# Side-chain swaps in a minibinder against a HigA family antidote protein

The target is a HigA family addiction module antidote protein from Alphaproteobacteria: MREHVLPGLNLSVSQAARDLVVTRQTLHRILAGNAAITTEMALRLEKFCGVSSQFWLDRQHQYELQRTKSDLASVLSRIPSRQLVDTVVRKMGASDAE

The starting design is a 90-residue minibinder: SLSPGEESAEAEQRREEYMMAKALKEIAQGLYVVQLRILQIAQERLAAAEGASEEVQEQRRLLVQDAENGLRQFQARIDALEAEMVRLQQ

Co-folded model of the target and the binder:
Amino acid sequence: MREHVLPGLNLSVSQAARDLVVTRQTLHRILAGNAAITTEMALRLEKFCGVSSQFWLDRQHQYELQRTKSDLASVLSRIPSRQLVDTVVRKMGASDAE
Amino acid sequence: SLSPGEESAEAEQRREEYMMAKALKEIAQGLYVVQLRILQIAQERLAAAEGASEEVQEQRRLLVQDAENGLRQFQARIDALEAEMVRLQQ
Repeated sequence: MREHVLPGLNLSVSQAARDLVVTRQTLHRILAGNAAITTEMALRLEKFCGVSSQFWLDRQHQYELQRTKSDLASVLSRIPSRQLVDTVVRKMGASDAE
Repeated sequence: SLSPGEESAEAEQRREEYMMAKALKEIAQGLYVVQLRILQIAQERLAAAEGASEEVQEQRRLLVQDAENGLRQFQARIDALEAEMVRLQQ
């Protein structure tokens, strides 16, 4: 009987679990977009490998924003745009040439 | 120069798909770095097992192989996302 008890991040080995506190299955789920990178996870990944928590969170937010825009396209299309407050929006957004 | 609203909607959908793939590729690149750290730890533990039983050394070699497999898996995902991004720009 062949025993492979230590496949990658799927390990039940206490060292790997303690070092990363996340399984390879969880990392693959994050990659597939089926699990979010939380703030806690981002801090643990930063400590473990040096890739900053902001790197993780910014990319997660970008992915979620694009996905949610797609999911909500019909809902968003029914929300009227504000057309009469260009002066206010311009001051909030930035200076412009006109 | 696109005239129909359908072509504009298709272009926006393609851009959204590109941005999602880009974010996932960058996340996968970060996860590759995580996997490199795991491989490094496995290699250090194998090296530290010089003089241990053959059973322990074999266990450590299997951990290194498993970590190498993990690297290949994340690299393959990065490559697939990069190919998808190229396709979406054509």

The binder meets a largely helical site with two helices of its own. Helix 1 runs from target Q66, Y63 and R59, across a hydrophobic patch around F48, C49 and W56, to Q15. Helix 2 lies against target L6, G8, L11, H28 and L31.

All structures and outcomes here are computed, and none has been confirmed by experiment. Each mutant is built on and compared with the working design, the best sequence up to that point.

## V34T+D66E

The V34T+D66E mutant is predicted to reduce affinity sharply. Beforehand, binder V34 sits against target F48, C49 and W56, and binder D66 against target L6 and G8. Afterwards, the binder cannot be placed reliably. A threonine hydroxyl may suit the hydrophobic patch poorly, or the longer glutamate may not fit, but the two effects cannot be separated.

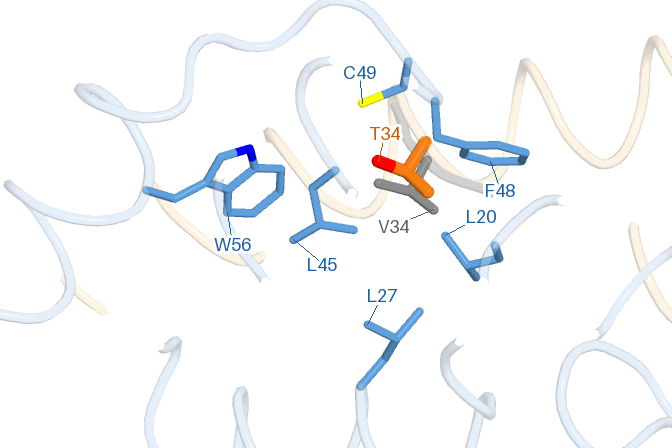
V34T laid onto the earlier pose, with the old side chain gray, the new one orange, and target residues including F48, C49 and W56 blue. These views use one predicted model apiece and draw its polar contacts as dashes; the text counts only contacts that most of the models share.

## E16Y

With E16Y, predicted affinity improves over the working design. The glutamate on helix 1 only grazes target Q66 and S70, whereas the tyrosine rests against K69 and S70. Its broad ring probably offers a better surface for the lysine's hydrocarbon stem. Elsewhere, binder Q13 gains a hydrogen bond to target S70, and binder I27 and F74 reach target L31 and R24, respectively. E16Y is carried forward.

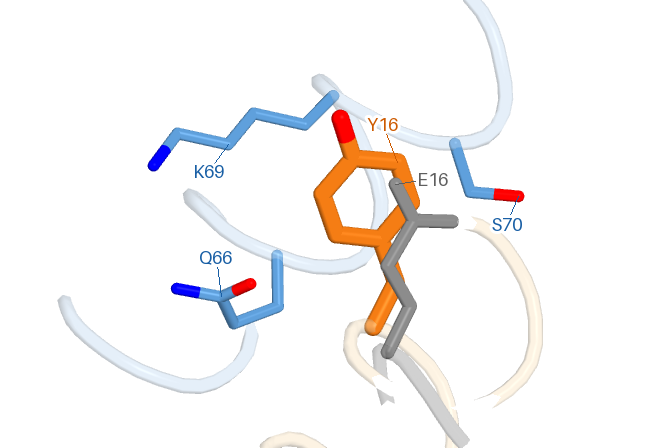
E16Y beside target Q66, K69 and S70.

## L63E

L63E leaves modelled binding flat. In the working design, this helix 2 leucine touches target V13, while the glutamate finds no lasting partner. That hydrophobic contact appears dispensable, but removing it gains nothing, so the leucine stays.

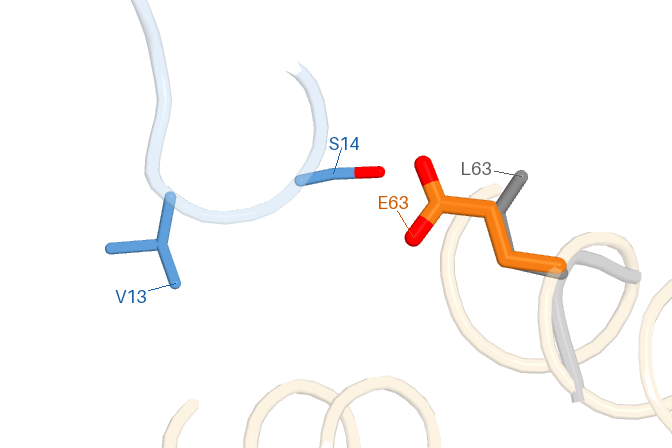
L63E with target V13 and S14.

## L63E+F74I

Against the working design, L63E+F74I likely ties on predicted binding. Binder position 63 again loses target V13. On the same helix, F74 spans target R24, H28 and L31, whereas the smaller isoleucine only skims L31. Binder I27 and A28 also lose target L31, and binder Q73 loses its hydrogen bond to target H28. Since L63E alone is neutral, the aromatic ring seems dispensable too. The pair is set aside.

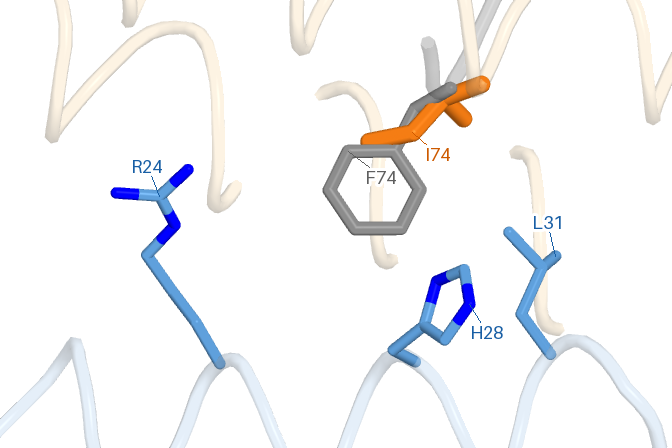
F74I with target R24, H28 and L31.

## L62V

The L62V mutant is expected to bind about as well as the working design. Neither side chain at this helix 2 position holds a contact with the target, which may explain the tolerance. Binder V34 loses target L45, and binder Q73 its hydrogen bond to target H28, at no evident cost. L62 stays.

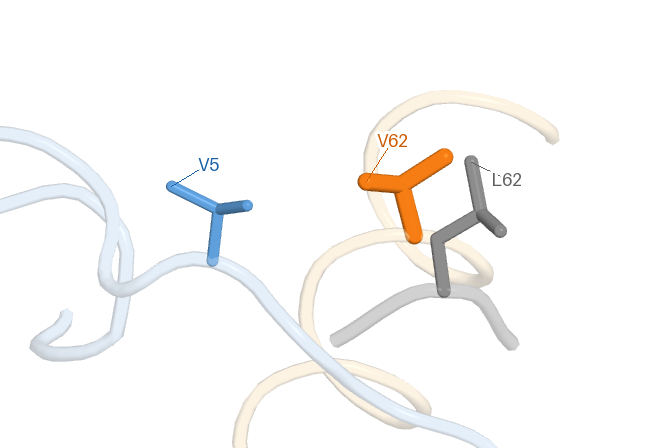
L62V near target V5.

## I41V

I41V is an affinity-neutral swap in the prediction. The helix 1 isoleucine reaches target F48, and valine, one carbon smaller, no longer does. Binder V34, R37 and I38 also border that ring and perhaps cover it well enough. The swap is not kept.

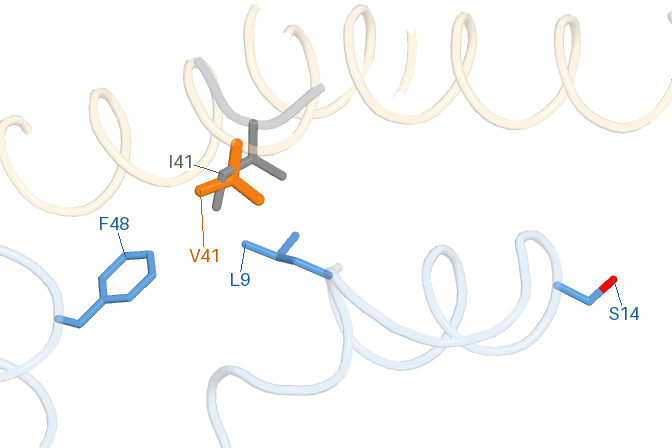
I41V with target L9, S14 and F48.

## Q59Y

With Q59Y, computed affinity holds at the working design's level. The helix 2 glutamine has no persistent target contact here, and neither does the tyrosine. An added ring presumably earns nothing without a surface to lie on, and the design is unchanged.

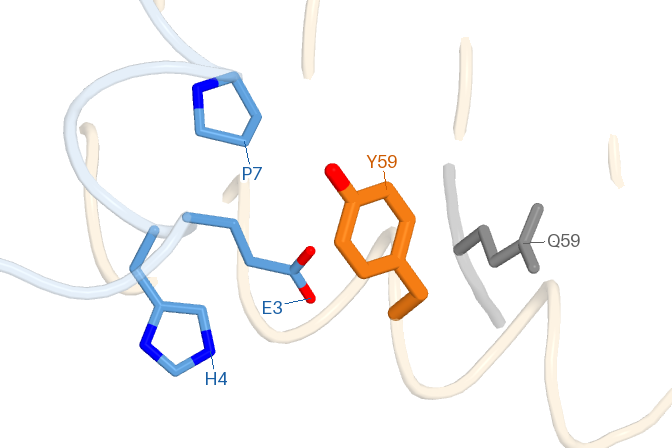
Q59Y near target E3, H4 and P7.

## Q59E

Q59E keeps predicted binding level. Like the glutamine it replaces, the glutamate does not engage the target, so its charge has no steady partner there. Binder I27 and R77 let go of target L31, and binder F74 of target R24, without an apparent penalty. Q59 remains.

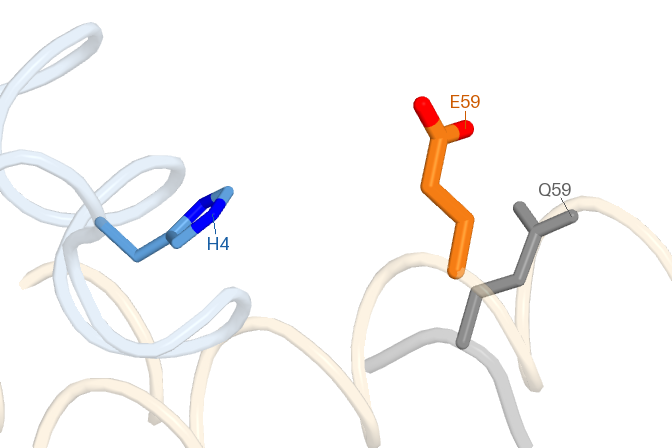
Q59E near target H4.

## A28D

Against the working design, A28D likely wins on predicted binding. The helix 1 alanine touches target L31, yet the aspartate makes no stable target contact, so local contacts do not explain the gain.

Further along, binder R37 gains a hydrogen bond to the backbone of target F48 and a contact with C49, and binder I38 meets target A16. Meanwhile, binder I27 loses target L31 and I37, and binder L31 loses target L27. The helix may be settling a little differently. A28D joins E16Y in the working design.

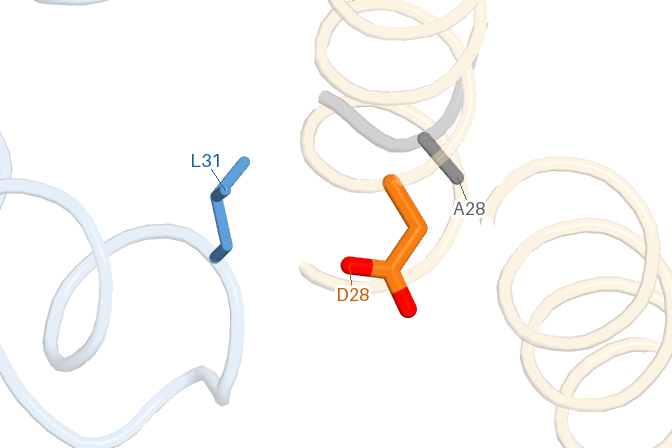
A28D beside target L31.

## Y16R

The Y16R mutant is modelled as an equally good binder. Tyrosine contacts target K69 and S70, while arginine keeps only K69. Despite the like charges, its long stem and flat end group may stand in for the ring, offering a reach that the original glutamate lacks. The tyrosine is retained.

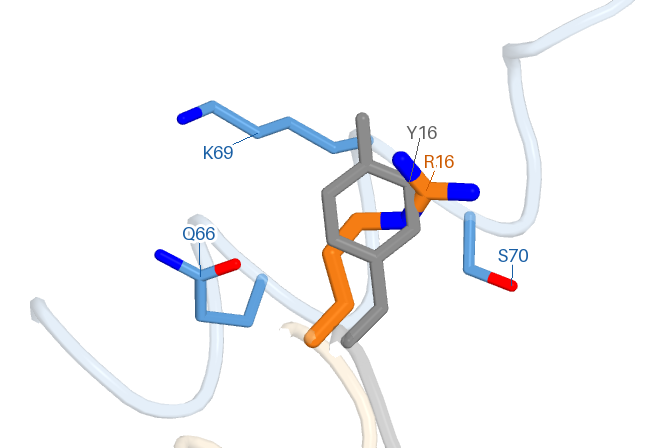
Y16R with target Q66, K69 and S70.

## D66L

D66L is computed to be a strongly affinity-reducing swap. In the working design, this helix 2 aspartate nestles against target G8, L9 and S12, hydrogen bonding to the backbone of L9 and S12 and to the S12 side chain. With leucine, no dependable binding arrangement emerges. A carboxylate can accept hydrogen bonds from backbone amides and a hydroxyl, which leucine cannot, so the swap probably removes a polar anchor. D66 stays.

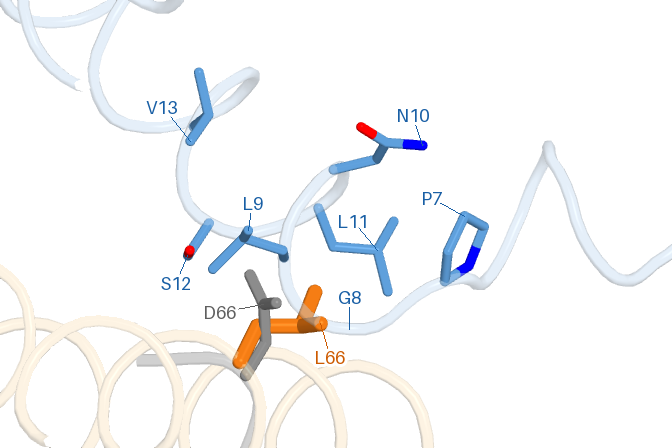
D66L laid onto the earlier pose, beside target P7 through V13.

## E26L+G70I

With E26L+G70I, predicted affinity falls far below the working design's. On helix 1, E26 forms a salt bridge with target R59, and on helix 2, G70 lies just within reach of target L9. The mutant docks differently, with its new leucine against target C49 and its isoleucine without a steady partner. The lost charge pair, the added bulk or both could be responsible. Neither swap is kept.

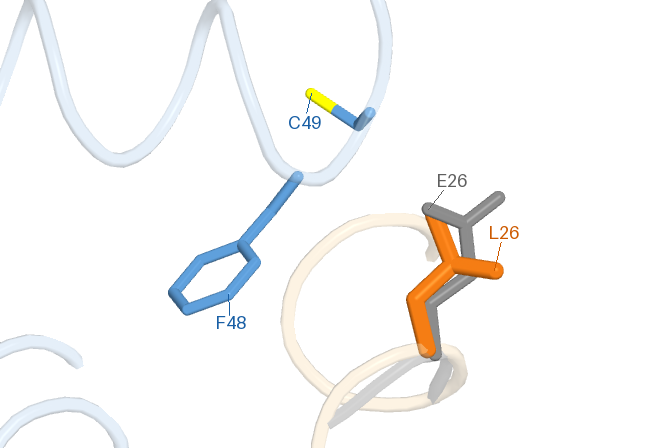
E26L with target F48 and C49, the old binder laid onto the new pose.

## M19N+G30V

M19N+G30V sends modelled binding steeply down. Both positions are on helix 1. Methionine lies along target Q66, which asparagine hardly reaches. Glycine only brushes target F55 and W56, whereas valine presses on both and on V51.

Binder L31 gains target I30, but binder Q13, Y16 and A23 lose their respective contacts with target S70, K69 and Q62. The valine may prop the helix away, or the methionine may be needed to hold that end down. New hydrophobic contacts clearly do not guarantee a better prediction, and both swaps are dropped.

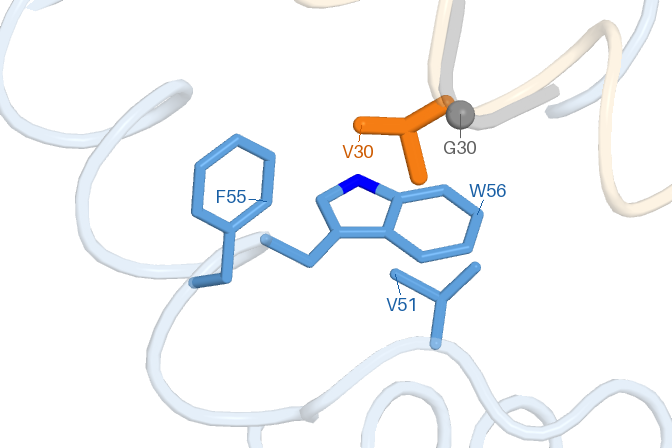
G30V with target V51, F55 and W56.

## L31P+D66H

Against the working design, L31P+D66H likely loses heavily on predicted binding. Binder L31 sits against target L31 and W56, and binder D66 hydrogen bonds to target L9 and S12. The mutant has no trustworthy placement on the target. Proline tends to disrupt helices, and histidine is a poor mimic of a small carboxylate, so either could be at fault. The pair is discarded.

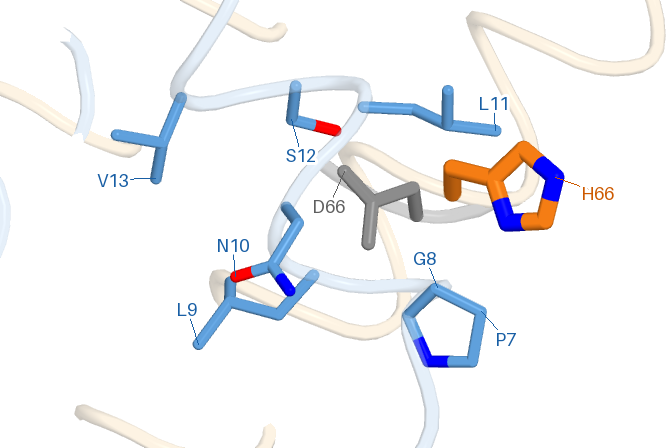
D66H beside target P7 through V13.

## Q73R+F74I

The Q73R+F74I mutant is predicted to bind more strongly than the working design. On helix 2, Q73 only grazes target L9, while the longer arginine hydrogen bonds to target N10. The neighbouring isoleucine keeps just a trace of the phenylalanine's contact with target L31.

Binder L31, V34 and I38 gain target I30, L31 and V13, respectively. Binder V34 and R37 lose target C49, and R37 also loses its bond to the backbone of target F48. The new hydrogen bond is a plausible contributor, but neither swap is tested alone. Both are carried forward.

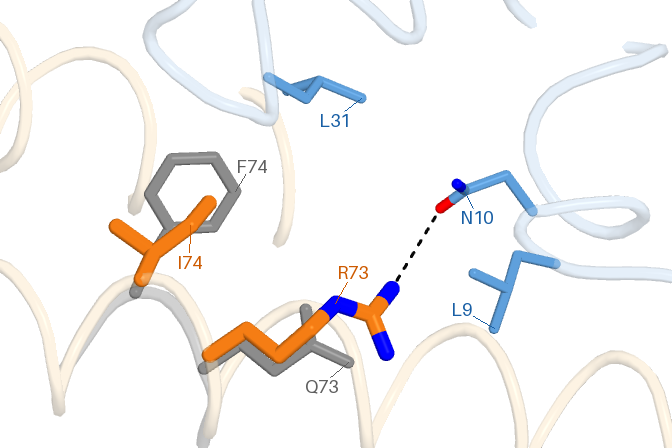
Q73R+F74I with target L9, N10 and L31.

## Q13Y

Q13Y is expected to be affinity-neutral. The helix 1 glutamine hydrogen bonds to target S70, and the tyrosine instead leans on target S70 and A73. This looks like an even trade of a polar bond for surface contact, and Q13 stays.

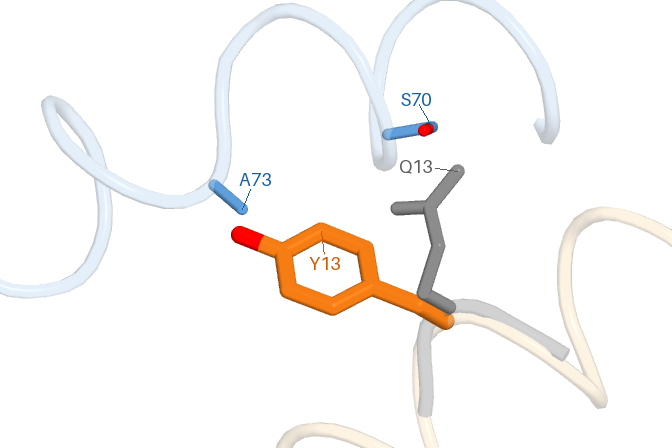
Q13Y with target S70 and A73.

## V34A

With V34A, computed affinity is greatly diminished. The helix 1 valine sits among target L31, L45, F48 and W56. With alanine, the binder adopts another pose, in which this residue only skims target A17. A lone methyl probably underfills the hydrophobic patch. A need for nonpolar bulk would also fit the earlier mutant containing V34T. The valine is retained.

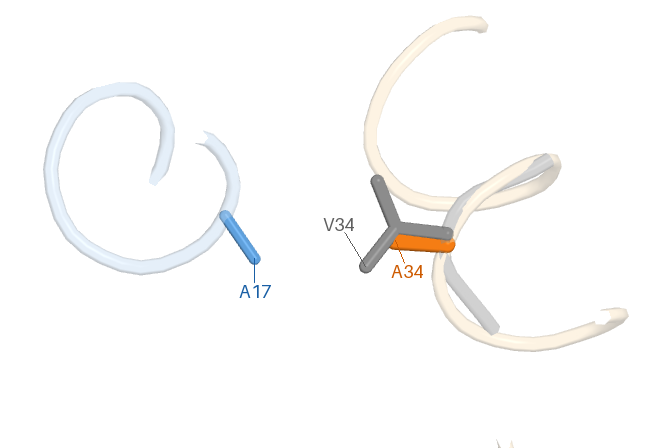
V34A with target A17, the old binder laid onto the new pose.

## Q59F

Q59F takes predicted binding far below the working design's. Binder Q59 now touches target V5, whereas the phenylalanine has no lasting contact and the binder sits differently. Tyrosine and glutamate are tolerated here in an earlier design that lacks the V5 contact, so ring size alone is an unlikely cause. The intervening swaps may matter, but the contacts do not explain so large a loss. Q59 stays.

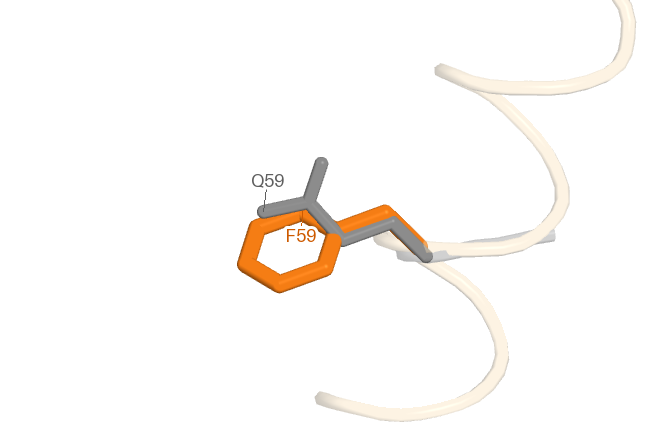
Q59F with the old binder laid onto the new pose and no target residue close enough to draw.

## M20E

Against the working design, M20E likely ties on modelled binding. The helix 1 methionine contacts target Y63, Q66 and R67, and glutamate keeps Y63 and R67. Its stem may preserve enough of the packing, although no salt bridge appears. Binder Q13 gains packing against target S70, while binder R45 loses its hydrogen bond to target Q15. The swap is not adopted.

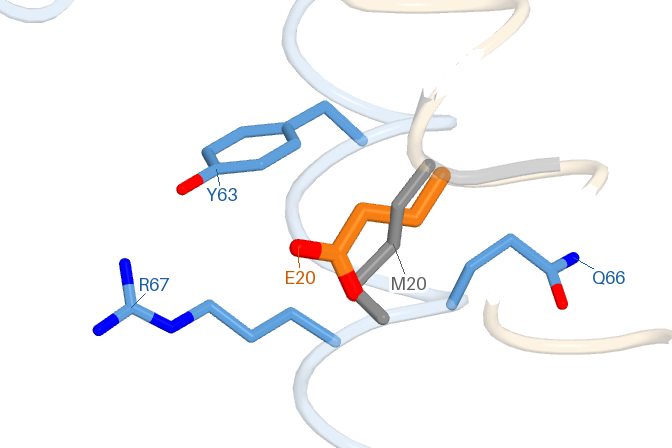
M20E with target Y63, Q66 and R67.

## What this target wants from a binder

The best design overall carries E16Y+A28D+Q73R+F74I and is predicted to bind far better than the start: SLSPGEESAEAEQRRYEYMMAKALKEIDQGLYVVQLRILQIAQERLAAAEGASEEVQEQRRLLVQDAENGLRRIQARIDALEAEMVRLQQ

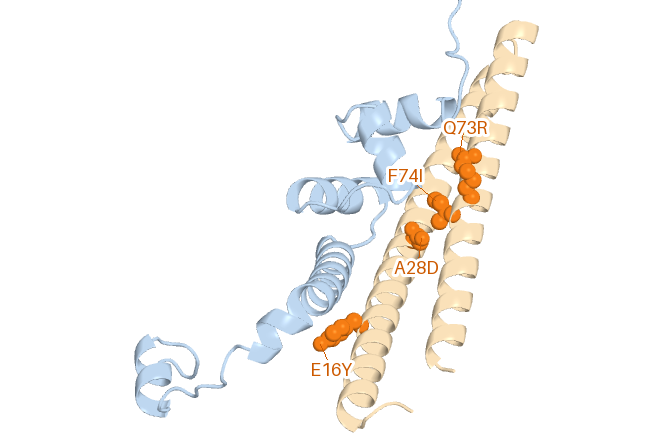
The final complex, with the target pale blue, the binder pale orange and the side chains that differ from the start as orange spheres.

The predictions favor two anchors of different chemistry. On helix 1, V34 supplies nonpolar bulk against target L31, L45, F48 and W56, flanked by binder L31, V33 and I38. On helix 2, D66 supplies a compact hydrogen bond acceptor, which in the final complex engages the backbone of target N10, L11 and S12 and the S12 hydroxyl.

Around these, they favor tyrosine or arginine at binder position 16 against target K69, and aspartate at binder position 28, whose benefit seems indirect. They also favor binder R73 and I74 together, with the arginine reaching target N10. Binder positions 13, 20, 41, 62 and 63 tolerate the swaps tried.

The predictions argue against shrinking binder V34, replacing D66 with a hydrophobic residue, or placing phenylalanine at position 59 of the final design. Less certainly, because the evidence comes from paired swaps, they favor preserving the salt bridge from binder E26 to target R59, retaining binder M19, leaving binder G30 and G70 small, and keeping proline out of the middle of helix 1.